The target is LYR motif-containing protein 2 from Mesangiospermae.

Target sequence: MVNALDLQSFILRARVLKLYRQALKIAHRAPPQARGELKQSIRQEMEKNSECKDKQKIRYLISEGLERIKQLDEMLDMQGH

Starting antibody Fv, with each chain numbered sequentially: VH: EVQLVESGGGVVQPGRSLRLSCAASEFNSRTYLYHWVRQAPGKGLEWVALIFELLSFIYYADSVKGRFTISRDNSKNTLYLQMNSLRAEDTAVYYCARTGFLSLNKSHGMDVWGQGTTVTVSS VL: EIVMTQSPAFMSATPGDKVNISCKASQDTTRFLNWYQQKPGEAAIFIIQEYKFRGPGISPRFSGSGYGTDFTLTINNIESEDAAYYFCLQDRRYPWTFGGGTKVEIK

This is the structural model for those sequences.
């Protein structure tokens, strides 16, 4: 039997990993000279946030992160002409 | 605490040039977007330009495109706005500001502002 | 370009009042609406980020609400130190655009 807190923790972890993979995928679209540094910046931000234990804050950060990578994707489109 | 301080404002004639500076107590154009924003007398705020070094992304408001150039010097912790072909409608207080990028738990929008420098373009 | 319509342009309040300032966007900004306070001769400071979250050190008397196109800044139990200009900013789409501002005076 999985209690609600254990299930929520697994779901949140899966969502964080999905966000991270999406961010790296979009970062790969960056110019070659910027890709490595952009991916490193994304890793660093994900690692800083890995210490968060507040599930409500984690849910907000995931939702914000999804919107942020959408903005990054749009910025790359604008730069690419 | 992070501080931004603008300088270089003054009174100039139309058609002339002026260069604004924004000194930052800490400057990281690779993880922050840096902006110029202006406020004409009695008017609201208008975003002018931004620079984001990591992606070589520079973007200008249509009202200044082709006349203004945003740049930075990382060794001096300084953001610049080169203003050419100045017009009367460029008269404003000019602010620099910064925005965090890719910070999943930092505030967004323009989180630090300078106090402004005044540019007056008149005959 | 997203047009931000801010109202009122001016208000006068008495200490202890509850004050509401409105920003309406011409297009959906989702969560990307921020509120700033600027006192004469000073740098602007953010008070609300991402429509509802107070910045560090910001009094809980300030709150933000709304989402998408309609947003409100609320100042509860207003104090004389709250006299300032207040602006909203949308940072969803370039060019980023500001509301016209609200001058708040305290009697």
């Amino acid at each position: 039997m999985v209690n609600a807190l254990d299930l929520q923790s697994f779901i949140l972890r899966a969502r964080v990993l999905k966000l991270y993979r999406q961010a790296l995928k979009i970062a790969h679209r960056a110019p070659p000279q910027a890709r490595g540094e952009l991916k490193q910046s994304i890793r660093q931000e994900m690692e800083k946030n890995s210490e968060c234990k507040d599930k409500q804050k984690i849910r907000y950060l995931i939702s914000e992160g999804l919107e942020r990578i959408k903005q990054l994707d749009e910025m790359l489109d604008m730069q690419g002409h | 605490e992070v501080q931004l301080v603008e300088s270089g404002g003054g009174v100039v004639q139309p058609g002339r040039s002026l260069r604004l500076s924004c000194a930052a107590s800490e400057f990281n154009s690779r993880t922050y977007l840096y902006h110029w924003v202006r406020q004409a007398p009695g008017k609201g705020l208008e975003w002018v330009a931004l620079i984001f070094e990591l992606l070589s992304f520079i973007y200008y408001a249509d009202s200044v495109k082709g006349r203004f150039t945003i740049s930075r010097d990382n060794s001096k912790n300084t953001l610049y706005l080169q203003m050419n072909s100045l017009r009367a409608e460029d008269t404003a207080v000019y602010y620099c500001a910064r925005t965090g990028f890719l910070s999943l738990n930092k505030s967004h929008g323009m989180d630090v502002w300078g106090q402004g420098t005044t540019v007056t373009v008149s005959s | 370009e997203i047009v931000m319509t801010q109202s009122p342009a001016f208000m006068s309040a008495t200490p202890g009042d509850k004050v509401n300032i409105s920003c309406k966007a011409s297009q959906d900004t989702t969560r990307f609406l921020n509120w700033y306070q600027q006192k004469p001769g000073e740098a602007a400071i953010f008070i609300i980020q991402e429509y509802k979250f107070r910045g560090p050190g910001i009094s809980p008397r300030f709150s933000g609400s709304g989402y998408g196109t309609d947003f409100t800044l609320t100042i509860n139990n207003i104090e004389s130190e709250d006299a300032a200009y207040y602006f909203c900013l949308q940072d969803r789409r370039y060019p980023w655009t500001f509301g016209g501002g609200t001058k708040v005076e305290i009697k």

All structures here are predicted, and every effect comes from comparing those predictions, not from measurement.

Problem: What do light-chain F32L in CDR-L1 and D91G in CDR-L3 do to the starting design?

Solution: Computed binding is essentially unchanged, so neither is kept. Light-chain F32 rests against target E67, R68 and Q71, whereas leucine only grazes E67 and Q71. Glycine keeps the backbone hydrogen bond to target Q71, which needs no side chain.

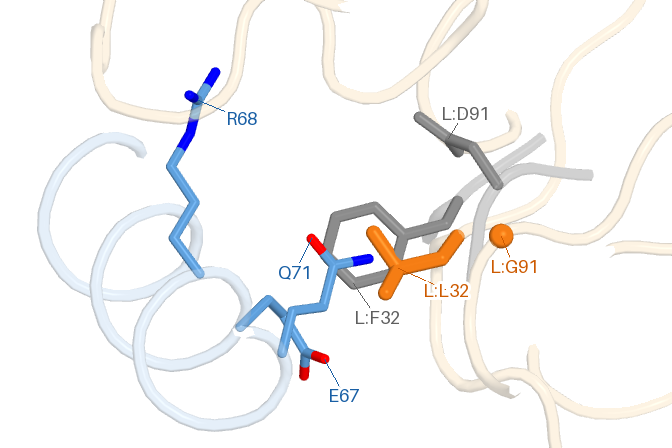
Light-chain F32L and D91G near target E67, R68 and Q71, with old side chains gray, new ones orange and target residues blue. In every panel, a dashed line is a polar contact in that particular model; some don't hold up in repeat predictions, and the text doesn't count them.

Problem: How does the starting design respond to heavy-chain S56A in CDR-H2 with light-chain F32N?

Solution: Predicted binding stays about level, and both substitutions are dropped. Heavy-chain position 56 hardly reaches target Q79 as either residue. The asparagine exchanges the ring's packing for a hydrogen bond to target E67, possibly an even trade.

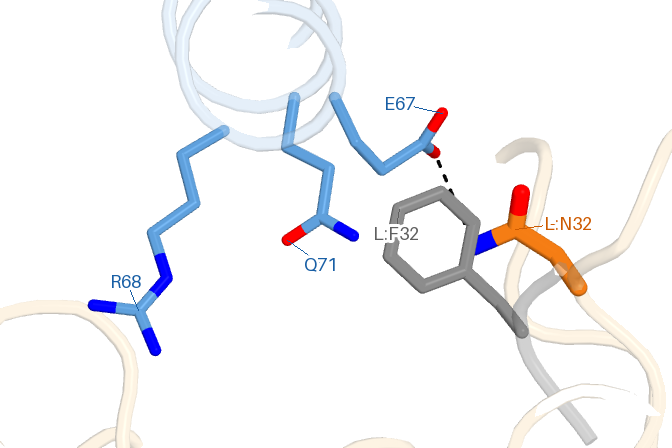
Light-chain F32N beside target E67, R68 and Q71.

Problem: What follows from heavy-chain S103D in CDR-H3 together with light-chain F32Y?

Solution: Computed binding goes up, and this design becomes the current lead. Where serine only brushed target E45, aspartate forms a salt bridge with target K48, despite the like charge of E45 nearby. Tyrosine still lies against target E67, and its hydroxyl allows a hydrogen bond to target E64. Either substitution could account for the gain.

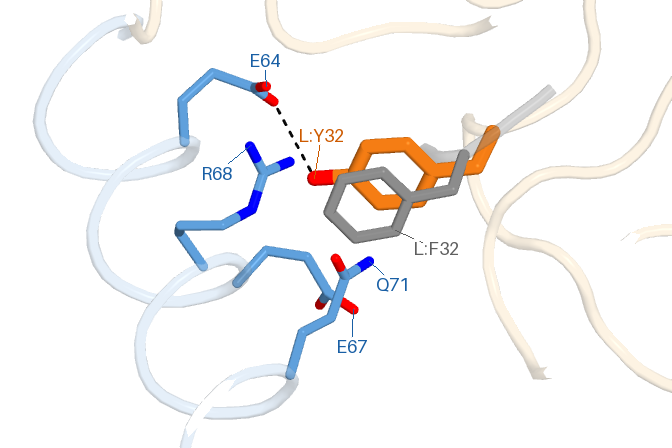
Light-chain F32Y with target E64, E67, R68 and Q71.

Problem: How does the current lead fare with heavy-chain Y59H in CDR-H2, heavy-chain H108E in CDR-H3 and light-chain R31I in CDR-L1?

Solution: Predicted binding is weaker, so the lead stands. Heavy-chain position 59 still contacts target M78. Glutamate at 108 pairs with target R68, but gives up histidine's hydrogen bond to target E64 and sits near the negative charges of E64 and E67. Isoleucine leans on target E67, losing arginine's bonds to target S63 and E64. This acidic patch probably suits hydrogen-bond donors better.

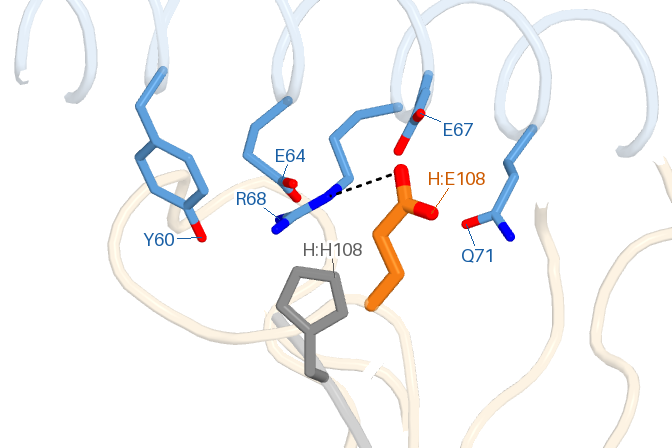
Heavy-chain H108E among target Y60, E64, E67, R68 and Q71.

Problem: What happens with heavy-chain F52P and F57V in CDR-H2, plus heavy-chain D103S?

Solution: Computed binding falls sharply, and the variant is discarded. It cannot be placed reliably on the target, so its contacts are unknown. In the lead, both phenylalanines touch target M75, heavy-chain F57 also covers target M78 and Q79, and the aspartate pairs with target K48. Removing the rings may strip away hydrophobic contact, and proline may distort the loop.

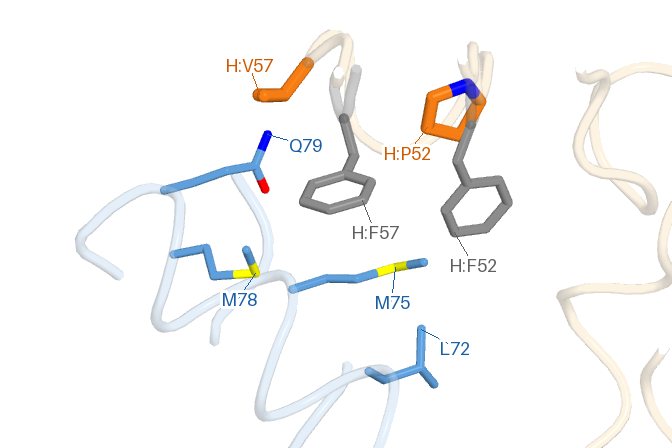
Heavy-chain F57V and F52P, overlaid on the earlier design's pose, near target L72, M75, M78 and Q79.

Problem: What is the effect of heavy-chain L55Y in CDR-H2, heavy-chain N105S in CDR-H3 and light-chain D91Q?

Solution: The combination is computed to be unfavorable and is set aside. Leucine contacts target M75 and L76, with a backbone hydrogen bond to Q79, while tyrosine settles against target A34 and L38 instead. Serine loses asparagine's hydrogen bond to target K57, and the glutamine backbone bonds to target Q71. Heavy-chain H108 also lets go of target E64. The lost polar contacts may matter, but no single cause is isolated.

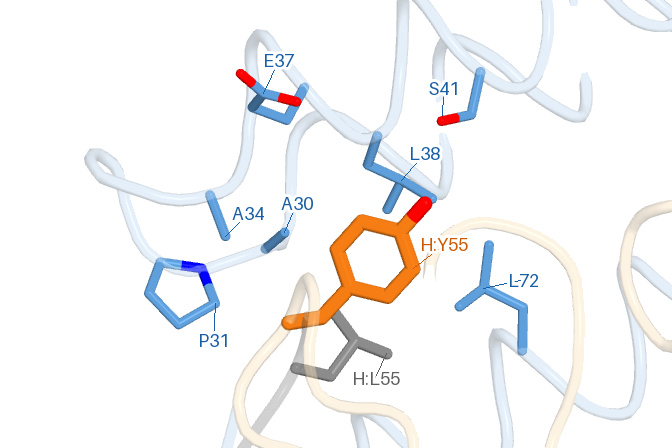
Heavy-chain L55Y with target A30, P31, A34, E37, L38, S41 and L72.

Problem: Where does pairing heavy-chain L104H in CDR-H3 with light-chain R31N leave the current lead?

Solution: Predicted binding weakens, and the lead is retained. The leucine nestles among target E45, E64, G65 and R68, with a backbone hydrogen bond to E45, but histidine contacts only target K48. The short, neutral asparagine loses arginine's bonds to target S63 and E64. Neighboring CDR-H3 bonds to target K57 and E64 also vanish, suggesting that the loop sits less well.

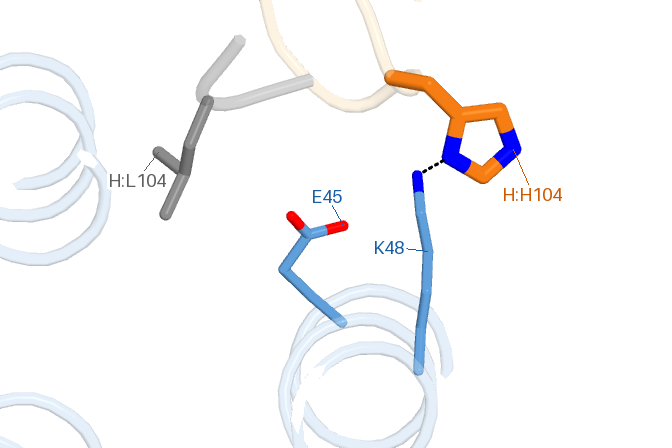
Heavy-chain L104H near target E45 and K48, with the old binder overlaid on the new pose.

Problem: What comes of heavy-chain Y59I combined with light-chain Y94F in CDR-L3?

Solution: Predicted binding is stronger, and both enter the current lead. Light-chain Y94 touches target M75, while phenylalanine spreads across Q71, E74 and M75 and makes a backbone hydrogen bond to E74. Light-chain R92 gains a salt bridge with target E67 and a backbone bond to Q71. Isoleucine has less contact with target M78 than tyrosine had. Closer seating of CDR-L3 is a plausible explanation, though either substitution could enable it.

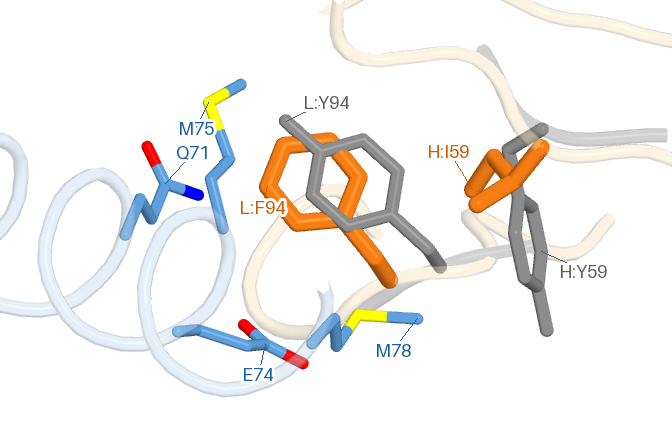
Light-chain Y94F and heavy-chain Y59I beside target Q71, E74, M75 and M78.

Problem: How do heavy-chain L54F and F57V, both in CDR-H2, affect the current lead?

Solution: Computed binding goes down, and neither is carried forward. Phenylalanine at 54 meets the same target residues as leucine, E37 and L38. Valine at 57 keeps target M75 and Q79 but loses M78, and heavy-chain L55 comes away from target M75, L76 and Q79. The larger ring at 57 may help hold this loop against the helix.

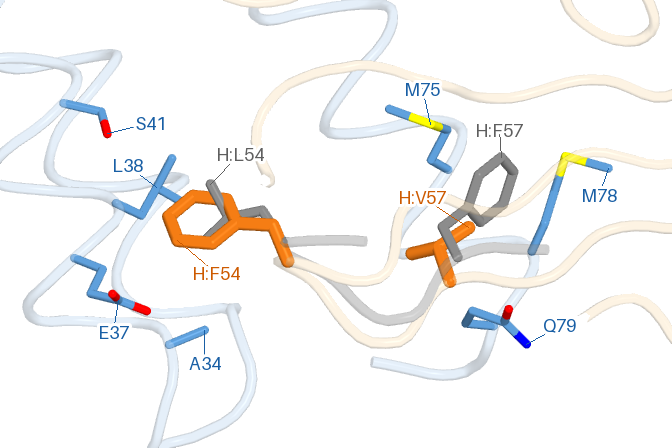
Heavy-chain L54F and F57V with target A34, E37, L38, S41, M75, M78 and Q79.

Problem: What results from heavy-chain N105G and H108R alongside light-chain R31H?

Solution: This step is computed to be unfavorable, leaving the lead in place. Glycine cannot make asparagine's hydrogen bonds to target N49 and K57. Arginine at 108 swaps a bond to target E64 for one to Q71 and brings positive charge close to target R68. Histidine at 31 still bonds to target E64, but without the salt bridge or the bond to S63. Any of these changes could contribute.

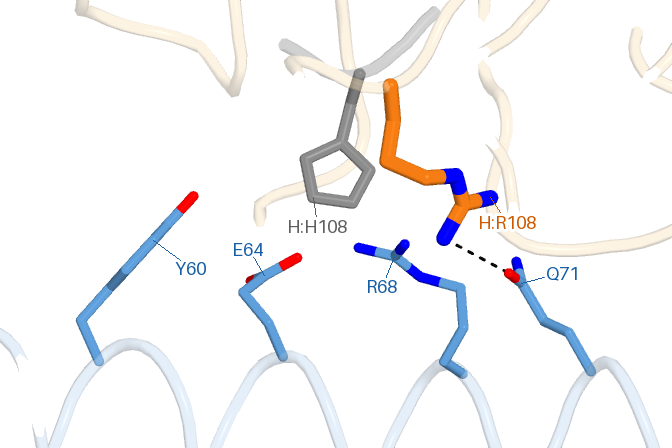
Heavy-chain H108R among target Y60, E64, R68 and Q71.

Problem: What do heavy-chain F57M and D103N do together?

Solution: Predicted binding is much weaker, so both are rejected. Methionine retains target M75 and Q79 but not M78. Asparagine resembles aspartate in shape but lacks its charge, and the salt bridge with target K48 disappears. Heavy-chain F101 also loses its hold on target R68. New light-chain salt bridges with target E74 apparently cannot compensate.

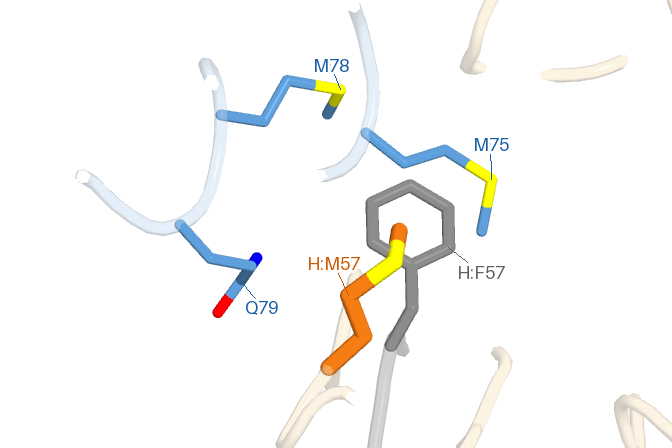
Heavy-chain F57M beside target M75, M78 and Q79.

Problem: How does the current lead respond to heavy-chain G100T and L104D in CDR-H3, with light-chain R92K in CDR-L3?

Solution: Computed binding drops steeply, and the lead stays. Heavy-chain position 100 has no stable target contact before or after, and lysine preserves arginine's bonds to target E67 and Q71. Aspartate, however, replaces leucine's snug fit with a negative charge near target E45, and heavy-chain D103 loses target K48. Repulsion and lost packing are likely causes, although threonine could also strain the loop.

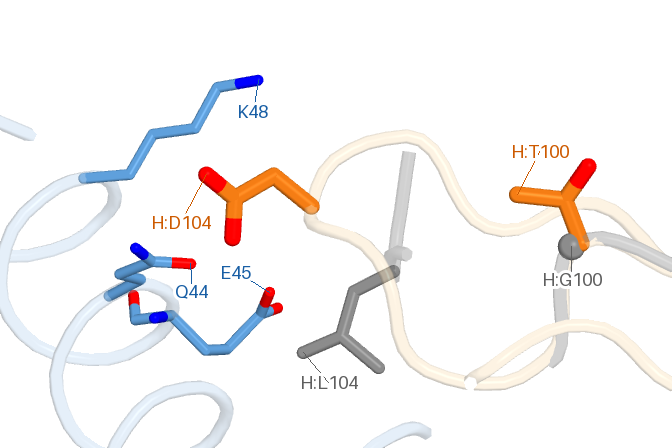
Heavy-chain L104D and G100T near target Q44, E45 and K48, with the old binder overlaid on the new pose.

Problem: What is the outcome of heavy-chain F101Y in CDR-H3 with light-chain E50W in CDR-L2?

Solution: Computed binding goes down, and neither is adopted. Tyrosine keeps phenylalanine's contacts with target R68, Q71, L72 and M75 and adds a hydrogen bond to Q71. Tryptophan lies against target Y60 and E64, removing a like-charge pairing with E64 but also glutamate's hydrogen bond to Y60. Heavy-chain H108 loses its bond to target E64, and light-chain F94 slips off target Q71. These mixed changes do not clearly explain the decline.

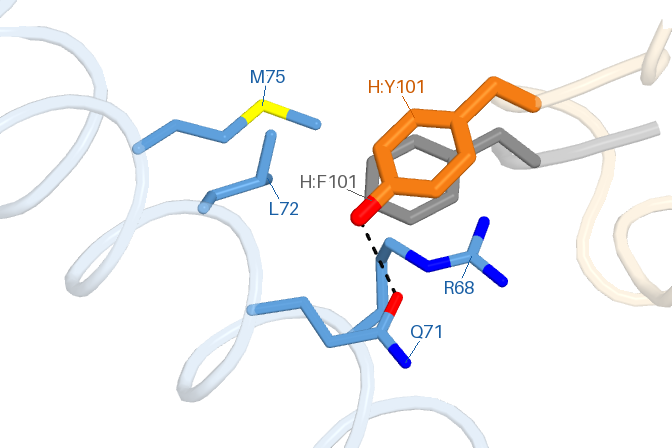
Heavy-chain F101Y with target R68, Q71, L72 and M75.

Problem: What happens when heavy-chain L55Y joins heavy-chain L102F in CDR-H3 and light-chain R93K in CDR-L3?

Solution: The set is computed to be favorable and becomes the current lead. Tyrosine leaves leucine's site at target M75 and L76 for E37, L38 and S41, hydrogen bonding to S41. Phenylalanine rests on target L38, S41 and I42, where leucine made only glancing contact. Light-chain position 93 stays peripheral. The rings probably cover this helix more fully, but L55Y also appeared in an unfavorable step, so its value may depend on its companions.

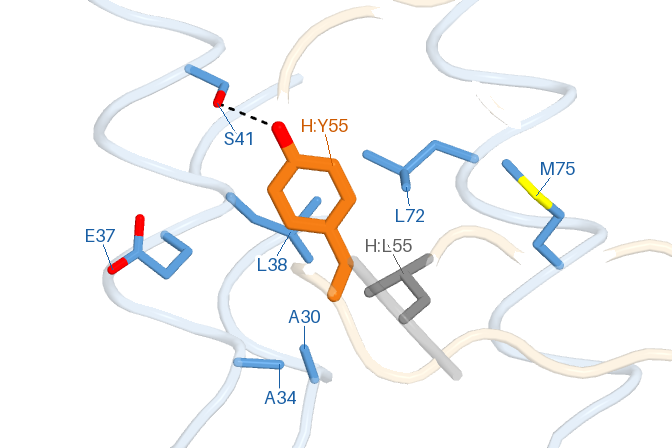
Heavy-chain L55Y with target A30, A34, E37, L38, S41, L72 and M75.

Problem: How do heavy-chain F57I and F101N change the current lead?

Solution: Predicted binding is far weaker, and both are dropped. Isoleucine keeps target M75, L76 and Q79 but misses L38 and L72, which phenylalanine reaches. Asparagine makes no lasting contact, giving up the hold on target R68, Q71, L72 and M75. The binder shifts position, suggesting that these rings together anchor it.

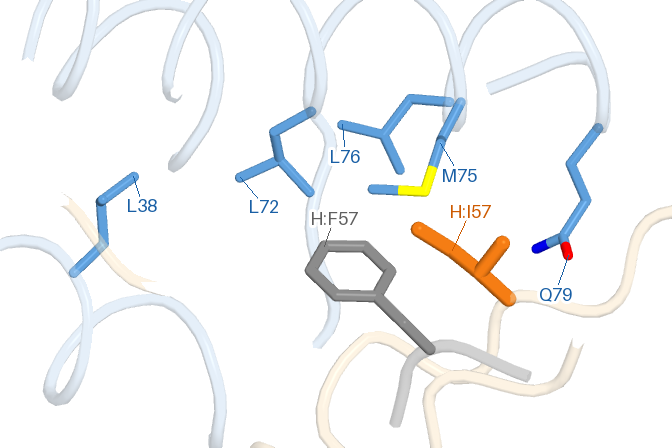
Heavy-chain F57I near target L38, L72, M75, L76 and Q79.

The best design carries heavy-chain L55Y, Y59I, L102F and S103D with light-chain F32Y, R93K and Y94F. Its predicted binding is much stronger than the starting design's, with moderate confidence in the modelled interface.

Final sequence: VH: EVQLVESGGGVVQPGRSLRLSCAASEFNSRTYLYHWVRQAPGKGLEWVALIFELYSFIIYADSVKGRFTISRDNSKNTLYLQMNSLRAEDTAVYYCARTGFFDLNKSHGMDVWGQGTTVTVSS VL: EIVMTQSPAFMSATPGDKVNISCKASQDTTRYLNWYQQKPGEAAIFIIQEYKFRGPGISPRFSGSGYGTDFTLTINNIESEDAAYYFCLQDRKFPWTFGGGTKVEIK

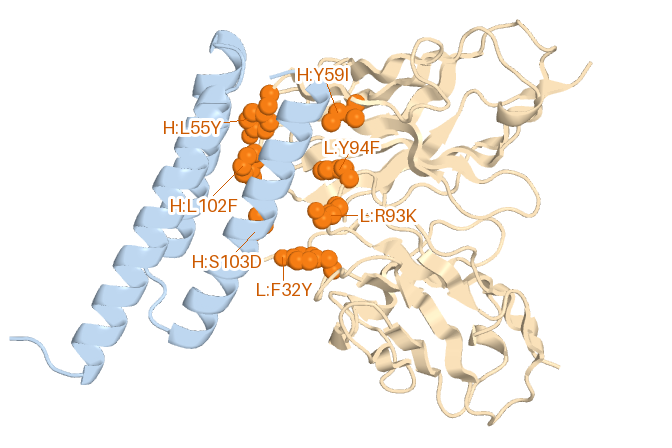
The final complex, with the target pale blue, the binder pale orange and side chains that differ from the start as orange spheres.

The predictions favor aromatic side chains over the target's hydrophobic surface of L38, I42, L72, M75 and L76, supplied by heavy-chain Y55, F57, F101 and F102 and light-chain F94. Around that surface, they favor matched polar partners: heavy-chain D103 for target K48, heavy-chain N105 for target N49 and K57, and light-chain R31 and Y32 for target E64. Leucine suits heavy-chain position 104, beside target E45 and G65.

They argue against smaller or nonaromatic residues at heavy-chain 57, a small polar residue at 101, losing the charge at 103, histidine or aspartate at 104, a strongly charged residue at 108, and replacing light-chain R31. Because substitutions were always made in groups, each preference is an inference.